Mutations in a minibinder against a DUF3775 domain-containing protein

The binder covered a mostly helical surface of a DUF3775 domain-containing protein from Gammaproteobacteria, where phenylalanine, leucine and methionine side chains lay beside acidic residues and neighboring loops. All structures and outcomes described here were computed, so they are plausible predictions that no experiment has checked.

Target sequence: MDRAESLRQIISFGQYREEAFDSLFNNPTDPESESVIASVEMLHAVLQKFIQGTISTDDLEEWAMFVEFRDDIDHSSIEDYIYALSNPDLMGGVDKDKIIQMAKLLEHM

Starting binder, 81 residues: MRRRRRRSREEKLAVAFVRYMRENNPGYVEAWLRRHGLTRLPLDDDDTPEEEAARRRFFQDAFALGRSTRKVARRLKRRVA

Predicted starting complex, target first:
Amino acid sequence: MDRAESLRQIISFGQYREEAFDSLFNNPTDPESESVIASVEMLHAVLQKFIQGTISTDDLEEWAMFVEFRDDIDHSSIEDYIYALSNPDLMGGVDKDKIIQMAKLLEHM
Amino acid sequence: MRRRRRRSREEKLAVAFVRYMRENNPGYVEAWLRRHGLTRLPLDDDDTPEEEAARRRFFQDAFALGRSTRKVARRLKRRVA
């Protein structure tokens, strides 16, 4: 699995997410690597997974931390959302109602 | 010139994480250093941009080690905030 595909599996909560982490572990980051885009559509899909109960609050925070800290993920279009989700105390904690409101905001961009 | 730069929360997290990994998985730290052609990841020296970038890269790479490592990273982030 190449690096870009691994990143996409991780940030989309894809079927091969654990294999993607293993692949990244075995293939160190290259400074010349192309960036993968974390899009508004991807964020919306991840929030829907949380709302449906498919992923936990821990999963969502871990996801946001991953997107925030990877230099090869371009999260510029969703930067404010990533900041909030990776710092849940700033939101007063994360719960279903708050994430439903966040998803509605994304739909009206 | 000798003014000590304030570390951001991200930089504090990377330092805390390197400290944790030196104590709990020194083999990975050593293997990572060899792979990147580095001799050390300094924690207490004056920080250069290169040293800070190396710690951040180490944190990014180690995030893939497993769920327990990622859980530790989240706990450390709360402590440095």
């Amino acid at each position: 699995m190449d690096r870009a595909e691994s990143l996409r599996q991780i940030i989309s909560f894809g079927q091969y997410r654990e294999e993607a982490f293993d692949s990244l572990f075995n293939n160190p980051t290259d400074p010349e690597s192309e960036s993968v885009i974390a899009s508004v559509e991807m964020l919306h899909a991840v929030l829907q997974k949380f709302i449906q109960g498919t992923i936990s609050t821990d999963d969502l925070e871990e996801w946001a931390m991953f997107v925030e800290f990877r230099d090869d993920i371009d999260h510029s279009s969703i930067e404010d959302y990533i900041y909030a989700l990776s710092n849940p105390d700033l939101m007063g904690g994360v719960d279903k109602d708050k994430i439903i409101q966040m998803a509605k905001l994304l739909e009206h961009m | 010139m000798r003014r000590r730069r304030r570390r951001s929360r991200e930089e504090k997290l990377a330092v805390a994480f390197v400290r944790y990994m030196r104590e709990n998985n020194p083999g990975y730290v050593e293997a990572w250093l060899r792979r990147h052609g580095l001799t050390r990841l300094p924690l207490d020296d004056d920080d250069t941009p290169e040293e800070e970038a190396a710690r951040r890269r180490f944190f990014q790479d180690a995030f893939a080690l497993g769920r327990s490592t990622r859980k530790v990273a989240r706990r450390l982030k709360r402590r440095v905030a």

At the start, binder helix 1 touched target F69, and helix 2 reached target F25 and P28. Helix 3 lay across the hydrophobic patch, while helix 4 met target M65 and the acidic residues around it. Each mutant was compared with its parent, the best design at the time.

For predicted binding to the target, F59W was harmful. Binder F59, in helix 3, had rested against target F69. Tryptophan kept that contact and also reached target M65, but binder A64 lost its packing against target L24. The larger ring may have disturbed the seating of the helix, and it was not kept.

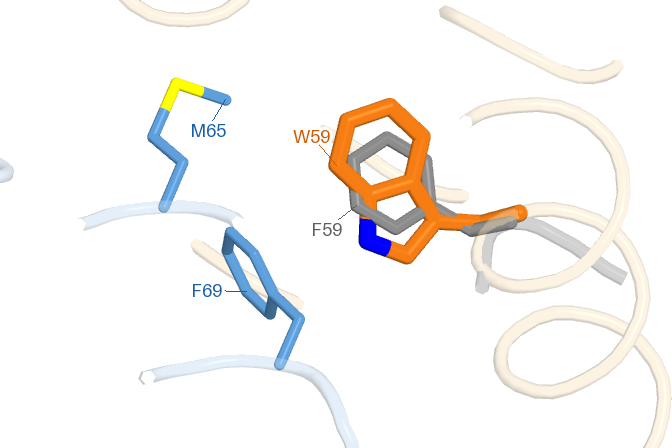
F59W beside target M65 and F69, with the old side chain in gray, the new one in orange and target residues in blue. Here and below, any dashes link polar atoms that lie close in one sampled model; the description keeps to bonds found in a majority of the models.

Against the parent, the D61Q mutant lost heavily on predicted affinity. Binder D61, in helix 3, had formed a hydrogen bond with T29 in a target loop. With the longer, uncharged glutamine, the binder could not be placed reliably, so it was unclear whether that bond explained the loss.

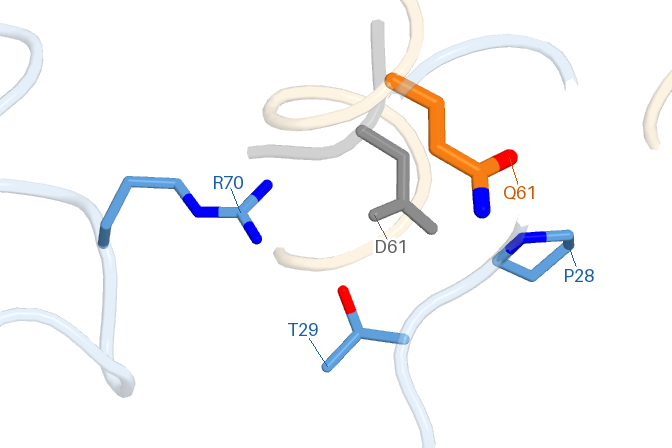
D61Q with target P28, T29 and R70.

In terms of modelled binding, A73E was a large step backward. Binder A73, in helix 4, had only grazed target M65, and the mutant had no dependable bound structure. Glutamate probably brought unwelcome bulk and negative charge toward an already acidic target helix.

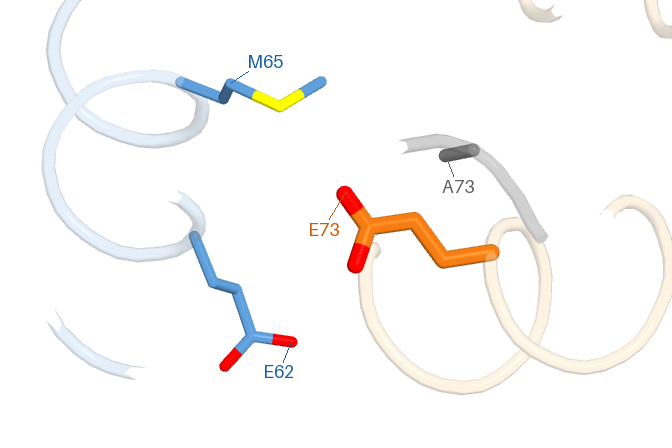
A73E with target E62 and M65.

When the binder was modified by F63W, its predicted affinity fell. Binder F63, in helix 3, had sat against target E62, M65 and F66. Tryptophan added target F21, and binder R67 and R70 gained salt bridges, although binder R70 also came near the like charge of target R17. Meanwhile binder D61, A64 and L65 lost their respective contacts with target T29, L24 and F25, suggesting that the bigger ring displaced its neighbors.

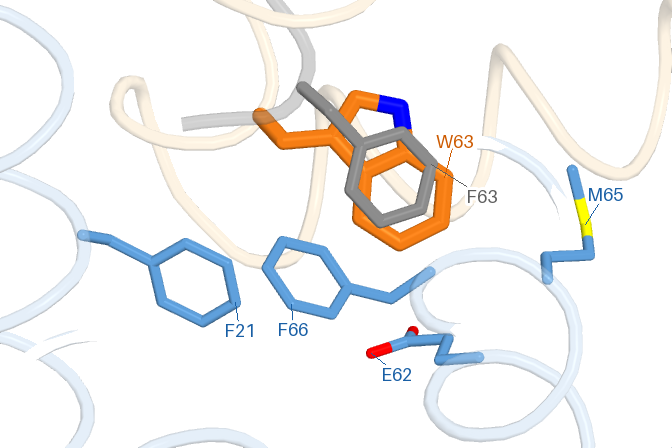
F63W with target F21, E62, M65 and F66.

With R74N, computed binding weakened sharply. Binder R74, in helix 4, had stretched along target D58, E61, E62 and M65, forming a salt bridge with E62. The mutant's placement was uncertain, but asparagine has neither the reach nor the positive charge that seemed to suit this acidic stretch.

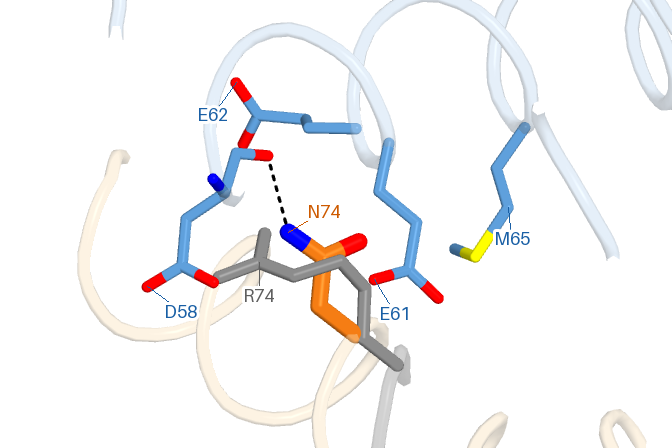
R74N with target D58, E61, E62 and M65.

For predicted binding, V18A was inconsequential. Neither residue at this helix 1 position made steady contact with the target. Binder L13 lost its packing on target F69, as did binder F63 on target M65, at no evident cost. The mutation was not kept.

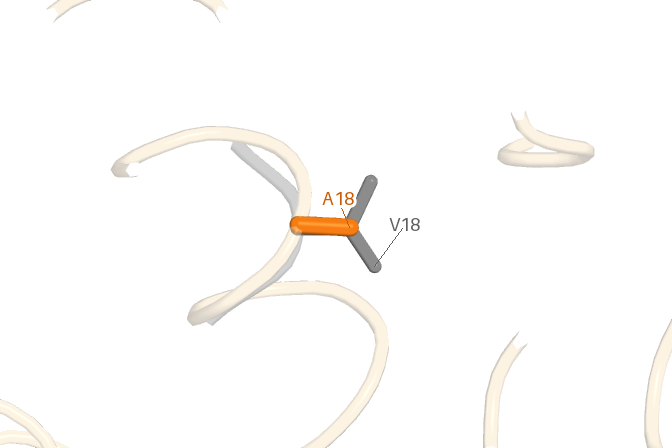
V18A, with no target residue near enough to be drawn.

The R67P mutant roughly tied with the parent on predicted affinity. Binder R67, in helix 4, had only brushed target E18, and proline made similarly faint contact with target E62, while binder A64 lost its contact with target L24. Proline often disrupts helices but may have been tolerated near the beginning of this one. The starting design remained the parent.

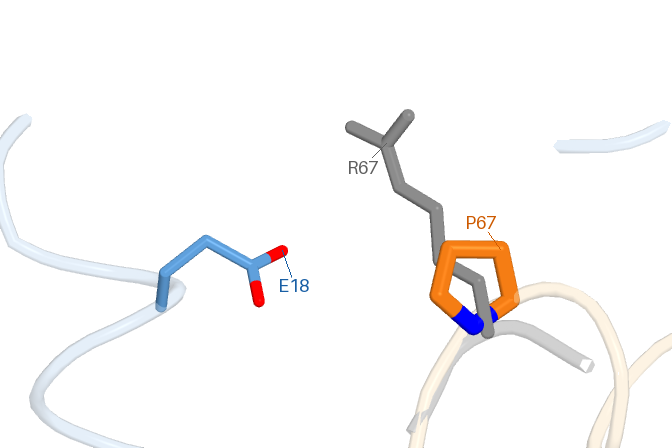
R67P with target E18.

In terms of computed binding, A64V was an improvement over the parent. Binder A64, in helix 3, had nestled against target F21, L24 and F25. Valine kept the same partners and probably filled the hydrophobic space between them more fully. Although binder Q60 lost packing on target F69 and binder F63 on target E62, this mutant became the parent.

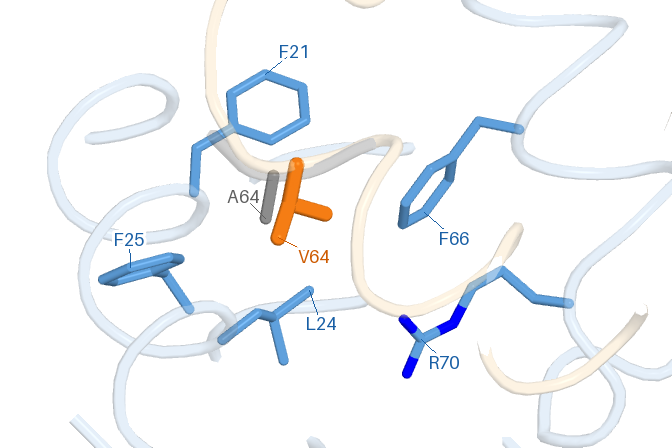
A64V with target F21, L24, F25, F66 and R70.

When F59W was made in the new parent, predicted affinity fell steeply. Tryptophan again added target M65 to the contact with target F69, but this time binder R56 lost its hydrogen bond to the F69 backbone and its salt bridge with target D71. In both backgrounds, the extra bulk appeared to come at the expense of other helix 3 contacts.

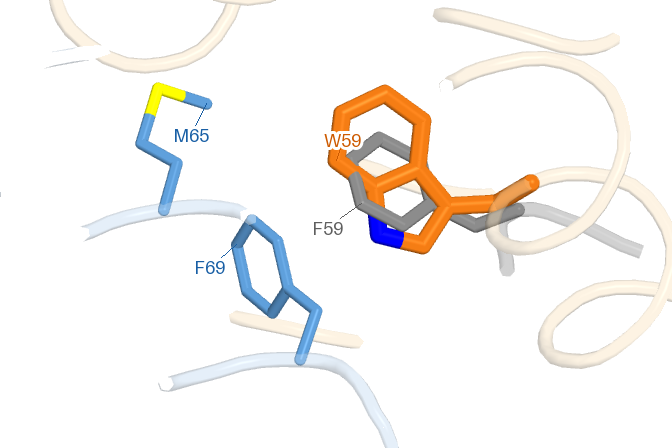
F59W with target M65 and F69.

With L13E, modelled binding weakened greatly. Binder L13, in helix 1, had leaned on target F69, and no trustworthy bound arrangement emerged for the mutant. A carboxylate was probably a poor replacement for leucine against an aromatic ring, where it would have to shed water without a compensating partner.

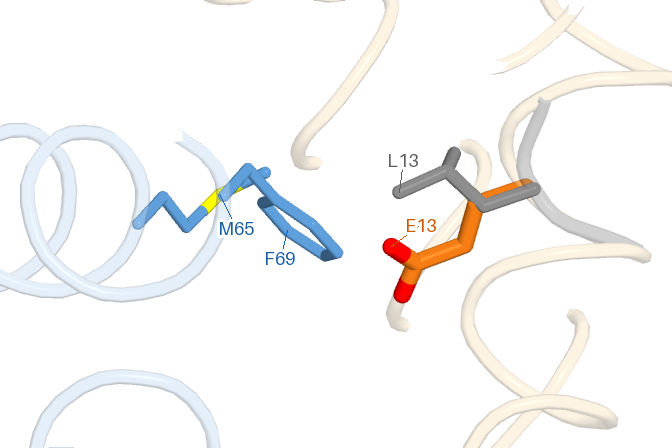
L13E laid onto the parent's pose, with target M65 and F69.

For expected binding, R70E was very harmful. Binder R70, in helix 4, had lain against target F21 and E62 and formed a salt bridge with the latter. The mutant could not be positioned with confidence, plausibly because reversing the charge turned that attraction into repulsion.

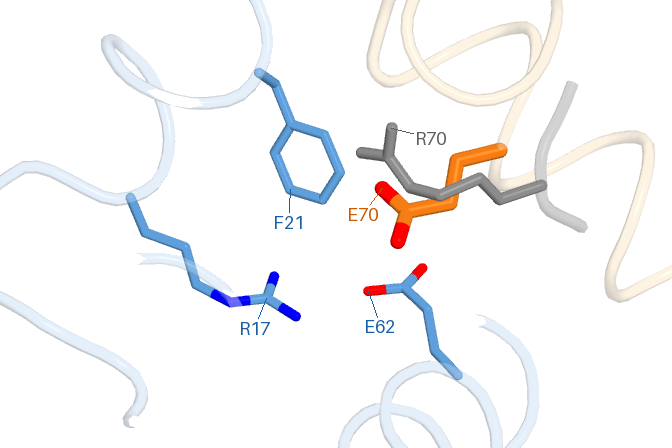
Binder R70E with target R17, F21 and E62.

Against the parent, the Y28I mutant lost on predicted affinity. Binder Y28, in helix 2, touched target F25 only lightly in this parent, and isoleucine made no steady target contact. So small a change in contacts did not fully explain the loss. The parent still carried only A64V.

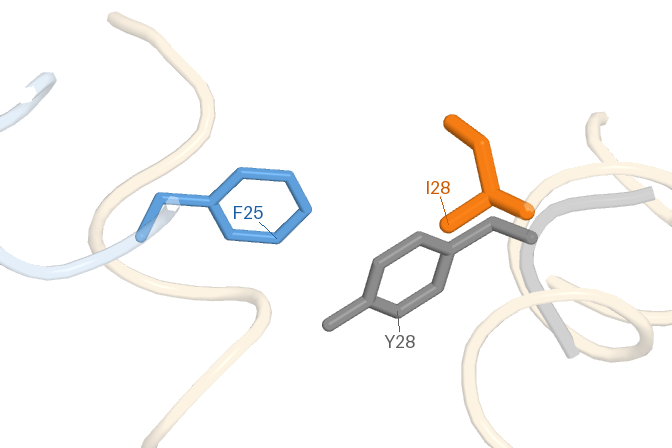
Y28I with target F25.

In terms of modelled binding, V64G was a step backward. Binder V64 had packed against target F21, L24 and F25, whereas glycine scarcely reached F21. Binder Q60 regained packing on target F69, but binder D61 lost its bond to target T29, and binder R70 approached the positive target R17. The results for glycine, alanine and valine were consistent with a hydrophobic space that benefited from being filled, and valine stayed.

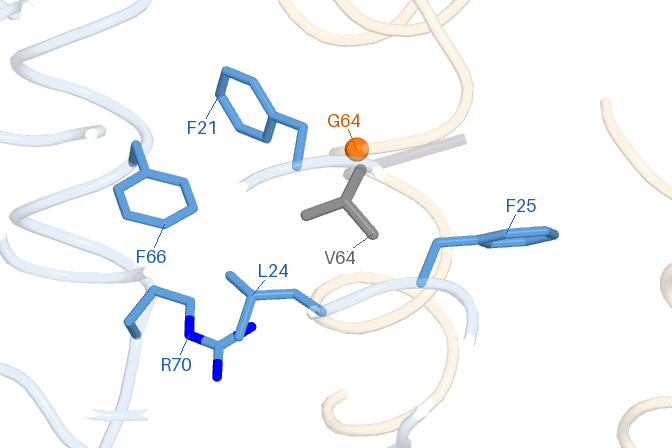
V64G with target F21, L24, F25, F66 and R70.

When the binder was modified by L65M, its predicted affinity rose. Both leucine and methionine at this helix 3 position lay against target F25, and the more flexible methionine may have fitted the ring better. Binder F63 regained contact with target E62 and binder R67 formed a salt bridge with target E18, while binder D61 lost its hydrogen bond to target T29. L65M joined A64V in the parent.

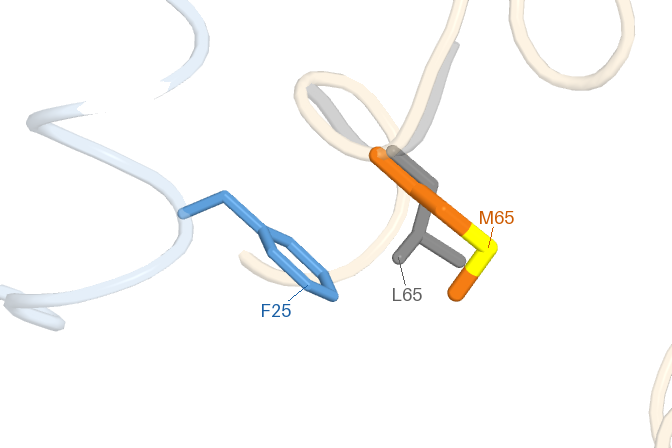
Binder L65M with target F25.

With A14F, computed binding improved. Binder A14, in helix 1, had made no steady target contact, but phenylalanine reached target F69, alongside binder L13 and F59. Fuller burial of that ring probably outweighed the loss of the salt bridge from binder R67 to target E18 and of packing between binder K77 and target S86. A14F was carried forward as well.

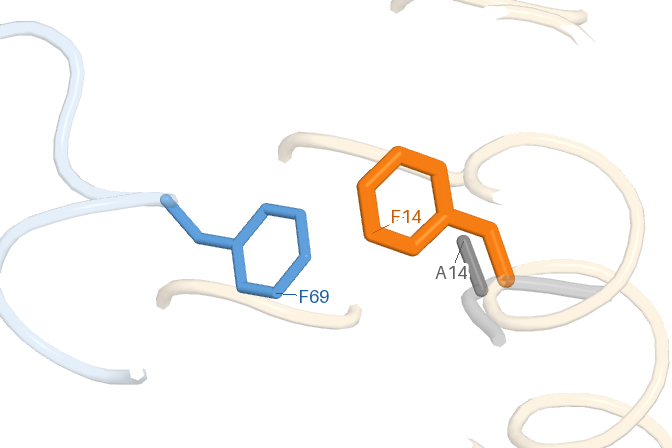
A14F with target F69.

For predicted binding, K77F was severely harmful, and it was not kept. Binder K77, in helix 4, had packed against target M65 and F69, formed a salt bridge with target E68, and hydrogen-bonded to target S86 and N87. Phenylalanine, which lacks the charged tip, merely skimmed target M65. Binder E10 and L13 also came away from target F69. New contacts from binder Q60 to target F69 and from binder R79 to target N87 apparently could not compensate.

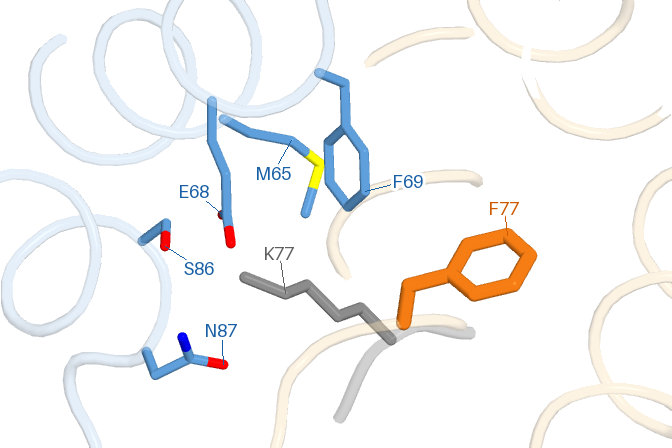
K77F with target M65, E68, F69, S86 and N87.

The best design overall combined A14F, A64V and L65M. It was predicted to bind far better than the starting design, and its interface was modelled with confidence.

Final binder: MRRRRRRSREEKLFVAFVRYMRENNPGYVEAWLRRHGLTRLPLDDDDTPEEEAARRRFFQDAFVMGRSTRKVARRLKRRVA

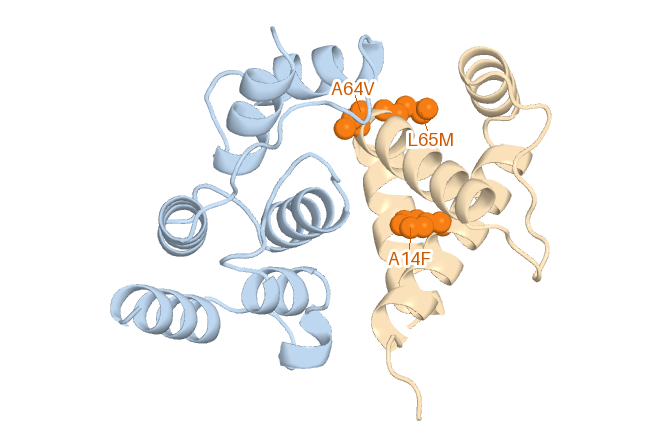
The final complex, with the target in pale blue, the binder in pale orange and the side chains that differ from the start as orange spheres.

The predictions favored a closely fitted hydrophobic center. Target F21, L24, F25 and F66 were best served by valine at binder position 64, with methionine at 65 and tyrosine at 28 beside target F25. Target F69 favored nonpolar company from binder L13, F14 and F59, while binder F63 covered target M65 and F66. Added size helped where alanine had stood at binder positions 14 and 64, but tryptophan at 59 or 63 was disfavored despite touching more of the target.

Around that center, the predictions favored long, positive side chains on helix 4: binder R70 against target E62, binder R74 against target D58, E61 and E62, and binder K77 between target E68 and the loop carrying N87. They argued against reversing or removing those charges, placing glutamate at binder position 13 or 73, and trimming position 64 to glycine. Aspartate was strongly preferred to glutamine at binder position 61, although its hydrogen bond to target T29 was absent from the best design. Binder positions 18 and 67 tolerated the one mutation tried at each.